The site on this target, a ClpS core domain-containing adaptor protein from Planctomycetota, poses a problem of mixed chemistry. It is a largely helical surface where valines, methionine and leucine lie among threonines and charged side chains. A binder, here a nanobody, has to cover the greasy parts without stranding polar groups away from water.

Target sequence: MSQTIELPTETPARPSQAMPQWAVRLHNDNKNDMVFVVTALVQLVRLPAKDATERTLEAHNHGSAIIFQTHREHAELIQDQLQSKGLSATIEKN

Starting nanobody: QVQLQESGGGLVQPGGSLRLSCAASGTPDPFIVAGWYRQAPGKERELVASILPLDVKNYAESVEGRFTISRDNVKNTLYLQMNSLKPEDTAMYYCRDGLTDSWGQGTQVTVSS

This is the structural model for those sequences.
């Protein structure tokens, strides 16, 4: 199996691009219900509904979850959009 | 235009059961993210049950073990089975389709002897 082709074949499709340097972290809060949170992740972050569900449960159960990784400017935009909806979101450098 | 219609509310004695239904029309794939909410007089509306992708279900502590949320994707209908009803369950109950941000008009549940 070990076809460690470091040749310029292709970049990994997912979970990350070649250099995602920033993560968006959603923090659990007791003010927003799960229907609202999952909906926001689907509509604002464009996560698949199943991923949005998993990240929401992780934040609920463990206090926070990394919901998306991207370059800085995009992470800042996502943070601003989530905060505008009353969600607790931060960004952090990987 | 999305429309949600609740039914199944009514007057029931403590310990009784009701099954609420919420039929959706005007959208091809309702209830991907959905919930039942209730609002008692003088209180804020609260989420009592949610159903999420992967059939993940969550309940308010006050109803856990007594209420069951489910959906039927063929009938485009969301359900709330309410068992062991208590007077404090008395409220107007609303269904919500999350992705369309749609609400039903509500169905009254009254638990009284």
């Amino acid at each position: 199996m070990s076809q460690t082709i470091e040749l310029p074949t292709e970049t990994p499709a997912r979970p990350s691009q070649a250099m995602p340097q920033w993560a968006v972290r959603l923090h659990n809060d007791n003010k927003n219900d799960m229907v609202f949170v999952v909906t926001a992740l689907v509509q604002l972050v464009r996560l698949p509904a199943k991923d949005a569900t998993e990240r929401t449960l992780e934040a609920h159960n463990h206090g926070s979850a990394i919901i998306f990784q991207t370059h800085r400017e995009h992470a800042e935009l996502i943070q601003d959009q989530l905060q505008s909806k009353g969600l607790s979101a931060t960004i952090e450098k990987n | 235009q999305v429309q949600l219609q609740e039914s199944g509310g009514g007057l029931v004695q403590p310990g009784g059961s009701l099954r609420l239904s919420c039929a959706a029309s005007g959208t091809p794939d309702p209830f991907i993210v959905a919930g039942w909410y209730r609002q008692a007089p003088g209180k804020e509306r609260e989420l009592v049950a949610s159903i999420l992708p992967l059939d993940v279900k969550n309940y308010a502590e006050s109803v856990e073990g007594r209420f069951t949320i489910s959906r039927d994707n063929v009938k485009n209908t969301l359900y709330l089975q309410m068992n062991s009803l208590k007077p404090e369950d008395t409220a107007m109950y609303y269904c919500r389709d999350g992705l369309t941000d749609s609400w039903g008009q509500g169905t009254q549940v009254t638990v009284s002897s």

Numbering runs sequentially along each chain, without an antibody scheme. Structures and binding changes are computed rather than measured, and reflect how a structure prediction model rates each variant's interface.

At the outset, the nanobody's V33 in CDR1 rests on the target's V35 and V38. CDR2 spans the target's M34, V38 and helical residues from A49 to L57, while CDR3 meets V35, T39, V42 and Q43. Framework residues Y37 and L47 contact the target's loop residue D33. Every swap is made in the nanobody, and each design is built on and compared with the reference, the best design so far.

## Design 1: V33R

V33R puts a long, charged side chain where valine touches the target's V35 and V38. Predicted binding is far weaker. Arginine keeps the target's V38 and hydrogen bonds to T39, but leaves V35, and the nanobody's L99 loses the target's T39 and V42. Even a new salt bridge from the nanobody's R96 to the target's D33 does not compensate. Arginine probably disrupts the close nonpolar fit.

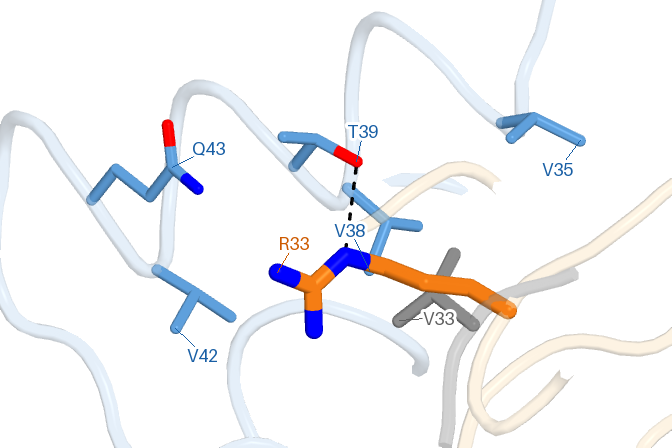
V33R near the target's V35, V38 and T39, with the old side chain gray, the new one orange and target residues blue. Only one of the repeated predictions is pictured each time, with dashes for its possible hydrogen bonds; some don't hold up in repeat predictions, and the text doesn't count them.

## Design 2: V33I and T100S

V33I adds one carbon to that same valine, and T100S trims a CDR3 residue with no steady target contact. The pair scores above the start and becomes the reference. Isoleucine retains the target's V35 and V38, serine makes no lasting contact, and the nanobody's L99 slips off the target's T39. Isoleucine may fill the space better, though neither swap is tested alone.

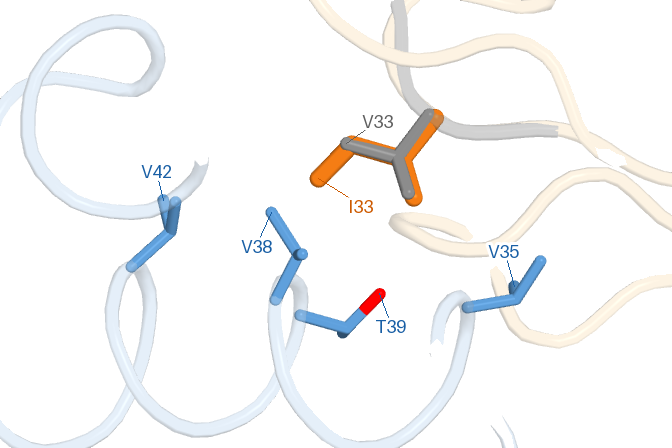
V33I beside the target's V35, V38, T39 and V42.

## Design 3: I33Y and G35L

Two CDR1 residues grow: I33Y replaces the isoleucine on the target's V35 and V38, and G35L a glycine that only grazes V35. Predicted affinity is much lower. No reliable pose emerges, so there are no new contacts to read. Crowding is plausible, with so much volume added beside one helix.

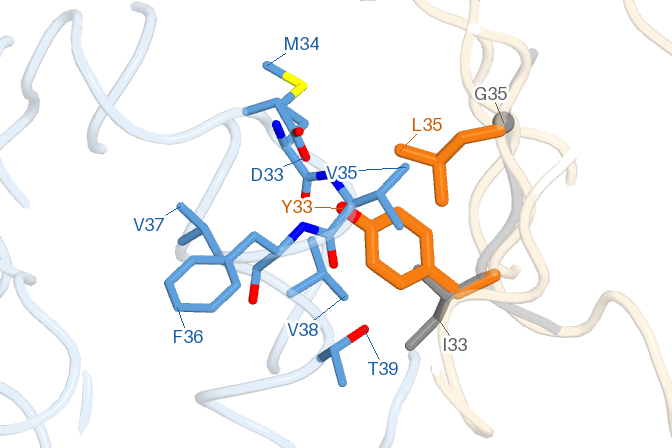
I33Y and G35L laid onto the reference pose, near the target's V35, V38 and T39.

## Design 4: P53K and N58Y

In CDR2, P53K replaces a proline lying against the target's A49, K50 and T53, and N58Y an asparagine on M34. The design scores far below the reference. Tyrosine keeps the target's M34 and adds a hydrogen bond to H60, but lysine loses T53, and the nanobody's V56 leaves the target's L57. Giving up proline may loosen the loop, and a positive charge beside the target's K50 could add to the cost.

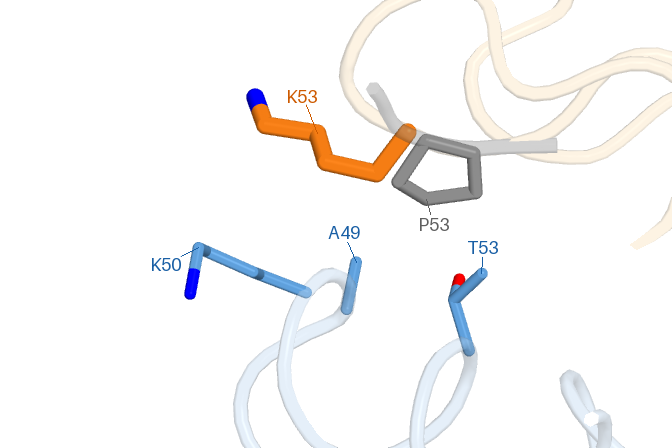
P53K with the target's A49, K50 and T53.

## Design 5: I33Y and L99F

I33Y, at the contact with the target's V35 and V38, now comes with L99F. That leucine touches the target's V42 and hydrogen bonds to Q43 through its backbone. Predicted binding weakens greatly. Tyrosine extends to the target's T39, V42 and A49, while phenylalanine keeps V42 without the Q43 bond. The nanobody's L52 and V56 lose the target's V38 and T53 respectively, suggesting that the rings displace neighbouring contacts.

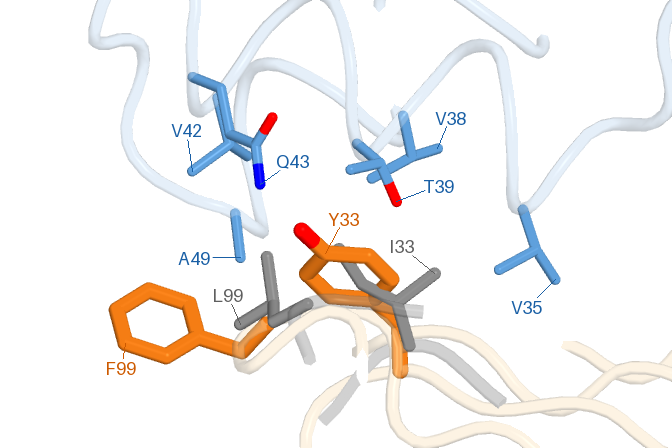
I33Y and L99F among the target's V35, V38, V42 and Q43.

## Design 6: L52I and P53F

L52I changes the branching of a leucine on the target's V38 and T53, and P53F replaces the proline on A49, K50 and T53. The result is much lower predicted affinity. Isoleucine keeps its partners and adds the target's M34, but phenylalanine holds only A49. The nanobody's L54 and V56 also lose the target's K50 and L57. CDR2 seems to sit less well on this helix, though either swap could be responsible.

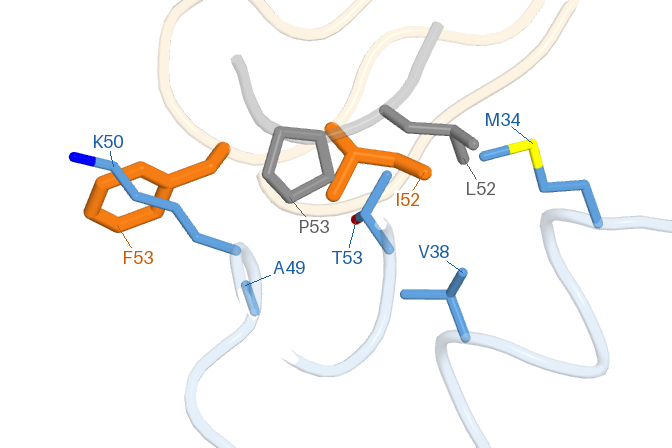
L52I and P53F facing the target's M34, V38, A49, K50 and T53.

## Design 7: S50G

S50G removes a CDR2 side chain that just brushes the target's M34 and V35. Predicted binding is stronger, and this becomes the reference. Glycine itself hardly touches anything, but the nanobody's L52 gains the target's M34 and V35, and L54 gains E54, while the nanobody's R96 eases off V35. Removing a small polar group probably lets the neighbouring leucine settle onto the hydrophobic patch.

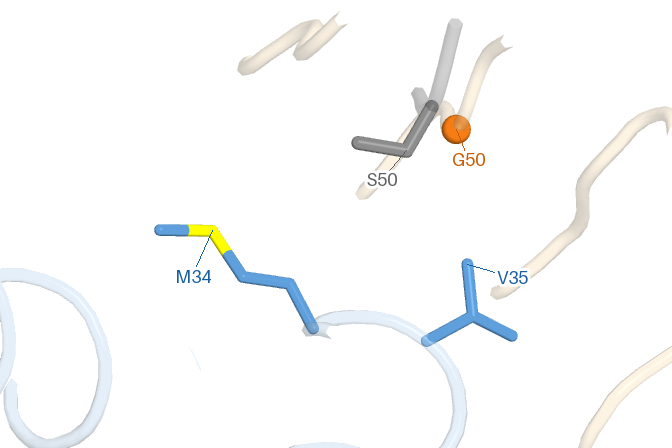
S50G next to the target's M34 and V35.

## Design 8: P53W and N58F

P53W and N58F put aromatic rings in place of the proline on the target's A49, K50 and T53 and the asparagine on M34. This scores well below the reference, by a large margin. Tryptophan keeps proline's partners and adds a backbone hydrogen bond to the target's T53, and phenylalanine adds V35. However, the nanobody's L54 loses the target's K50 and E54, and V56 loses T53. The local gains appear to come at the expense of the rest of the loop.

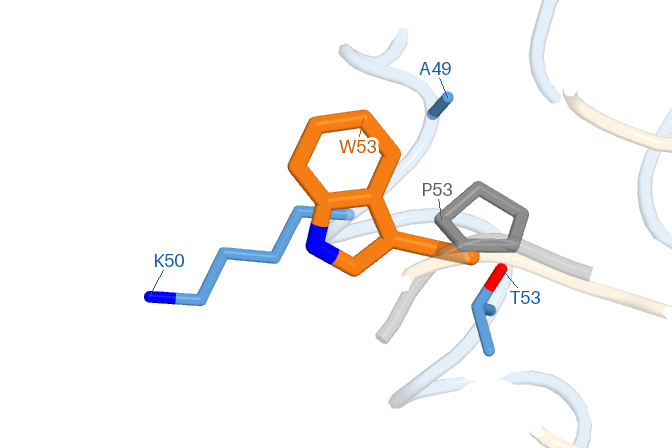
P53W against the target's A49, K50 and T53.

## Design 9: L52S and R96E

L52S shortens the leucine now covering the target's M34, V35, V38 and T53. R96E reverses a CDR3 charge at the fringe of the target's V35 and F36. Predicted affinity falls sharply, and the complex cannot be placed with confidence. Serine would uncover the hydrophobic patch, and glutamate might repel the target's D33, but the effects cannot be separated.

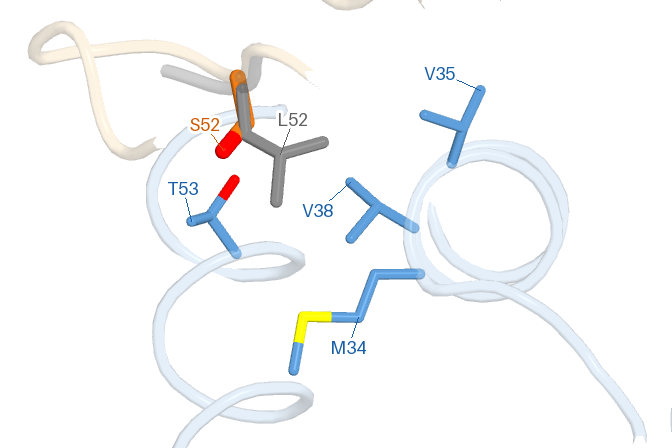
L52S laid onto the reference pose, by the target's M34, V35, V38 and T53.

## Design 10: L52W and L54Y

L52W enlarges that central leucine on the target's M34, V35, V38 and T53, and L54Y the one along K50 and E54. Predicted binding is far weaker. Both rings keep the old partners, and tyrosine adds a hydrogen bond to the target's E54, so the contacts do not explain the loss.

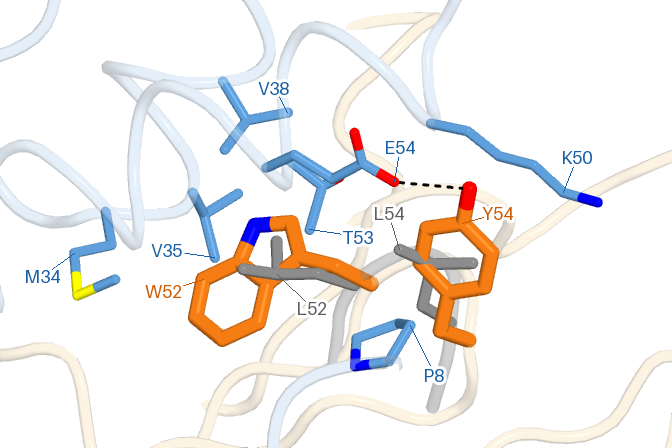
L52W and L54Y near the target's M34, V38, K50 and E54, with the old binder laid onto the new pose.

## Design 11: V56T

V56T exchanges a methyl for a hydroxyl where valine meets the target's T53 and L57. The design scores about level with the reference, which stays. Threonine keeps both contacts, presumably because its shape is so close to valine's.

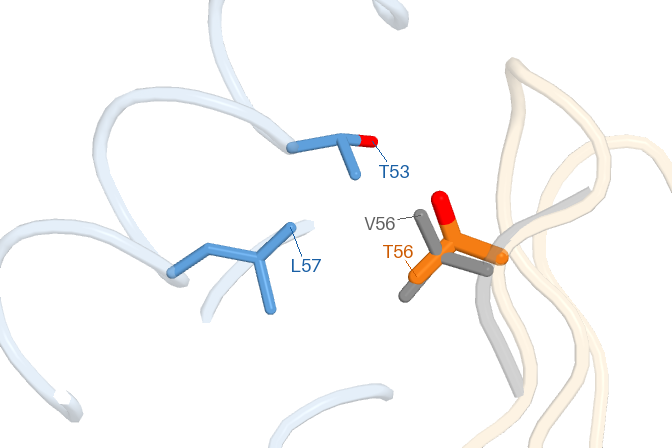
V56T beside the target's T53 and L57.

## Design 12: P30S

P30S replaces a CDR1 proline that has no steady contact with the target. Predicted affinity is essentially unchanged, and the swap is not kept. Serine also stays clear, so this position seems to matter little to the interface.

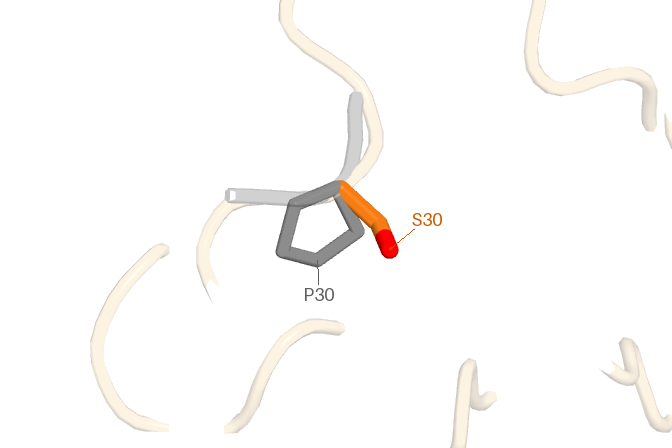
P30S, with no target residue close enough to draw.

## Design 13: I32V and L52M

I32V shortens a residue that skims the target's A49, and L52M replaces the leucine on M34, V35, V38 and T53. Predicted binding is about the same, so the reference stands. Valine still skims the target's A49, and methionine keeps all but V35. A flexible hydrophobe of similar size can apparently do leucine's job.

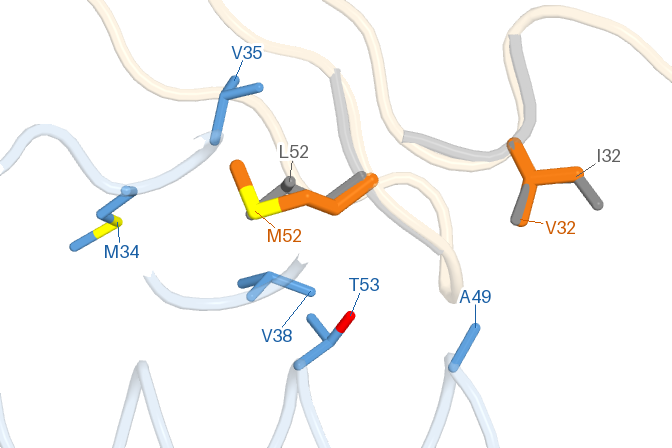
L52M and I32V with the target's M34, V35, V38, A49 and T53.

## Design 14: G50R and L52Q

G50R adds a large cation where glycine barely reaches the target's V35, and L52Q puts an amide in place of the leucine on M34, V35, V38 and T53. The pair scores far below the reference, with no dependable pose. Arginine may not fit where even removing serine helps, and glutamine would press polar atoms against a greasy surface.

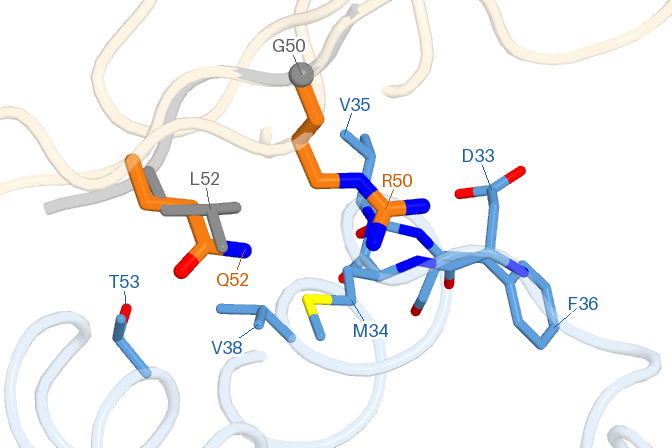
L52Q and G50R laid onto the reference pose, near the target's M34, V35 and V38.

## Design 15: I33M and N58W

I33M straightens the branched side chain on the target's V35 and V38, while N58W enlarges the asparagine on M34. Predicted affinity is lower. Methionine reaches the target's T39 and V42 but gives up V35, and tryptophan finds nothing beyond M34. Either the lost valine contact or the extra bulk could account for the drop.

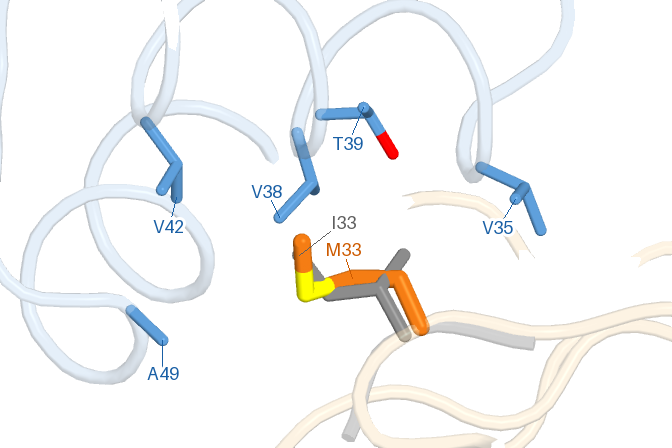
I33M among the target's V35, V38, T39 and V42.

## Design 16: V56T and G98F

V56T returns at the contact with the target's T53 and L57, joined by G98F at a CDR3 glycine that only brushes T39 and Q43. Predicted binding is stronger, and both swaps enter the reference. Phenylalanine lies on the target's V35 and T39, and the nanobody's I33 and L54 gain the target's T39 and T53 respectively. Threonine's contacts fade, the nanobody's Y37 loses the target's D33, hydrogen bond included, and L47 leaves V35. Since V56T alone makes little difference, the gain probably comes from the ring covering helix surface that glycine leaves open.

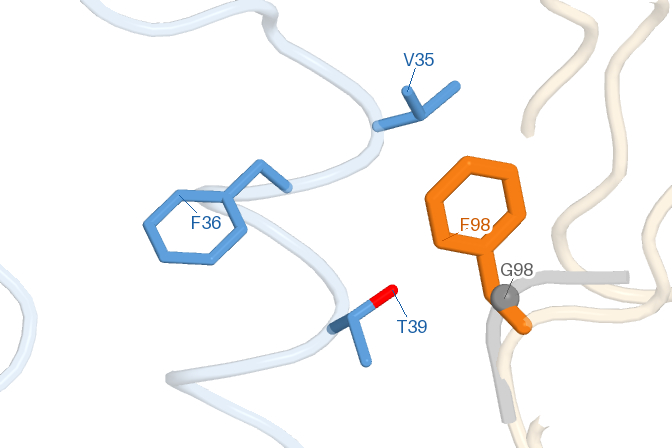
G98F over the target's V35, F36 and T39.

## What this target wants

Design 16 is the best overall, carrying V33I, S50G, V56T, G98F and T100S. It scores far above the start, and its predicted interface is confident.

Final nanobody: QVQLQESGGGLVQPGGSLRLSCAASGTPDPFIIAGWYRQAPGKERELVAGILPLDTKNYAESVEGRFTISRDNVKNTLYLQMNSLKPEDTAMYYCRDFLSDSWGQGTQVTVSS

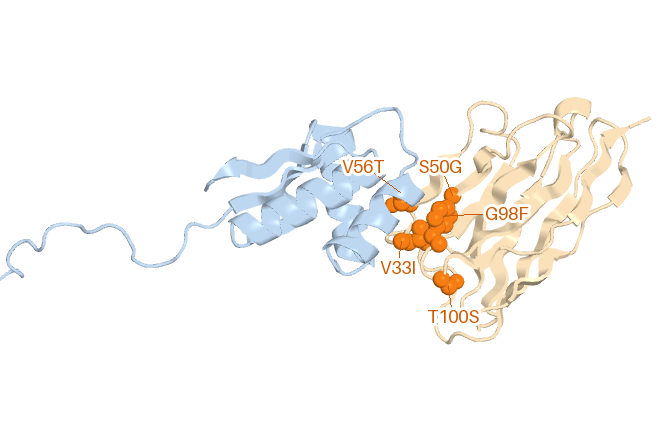
The final complex, target pale blue and nanobody pale orange, with side chains that differ from the start as orange spheres.

The predictions favor fitted nonpolar cover of the target's M34, V35, V38, T39 and V42. On the nanobody, that means a compact branched residue such as isoleucine at 33, leucine or methionine at 52, glycine at 50 to leave room, and phenylalanine at 98. L99 adds contact with the target's V42 and a backbone hydrogen bond to Q43.

The nanobody's P53 and L54 carry the contact with the target's A49, K50, T53 and E54, while its N58 rests on the target's M34 and L47 on D33. Nanobody positions 30 and 56 tolerate the small polar swaps tried.

The predictions disfavor arginine at nanobody position 33. They also argue against replacing P53, putting polar residues at 52, or placing aromatics at 33, 52, 54, 58 or 99, although that evidence comes entirely from paired swaps. Added hydrogen bonds repeatedly fail to rescue a design; in these predictions, extra bulk pays off where it fills open space and leaves the neighbouring CDR contacts largely in place.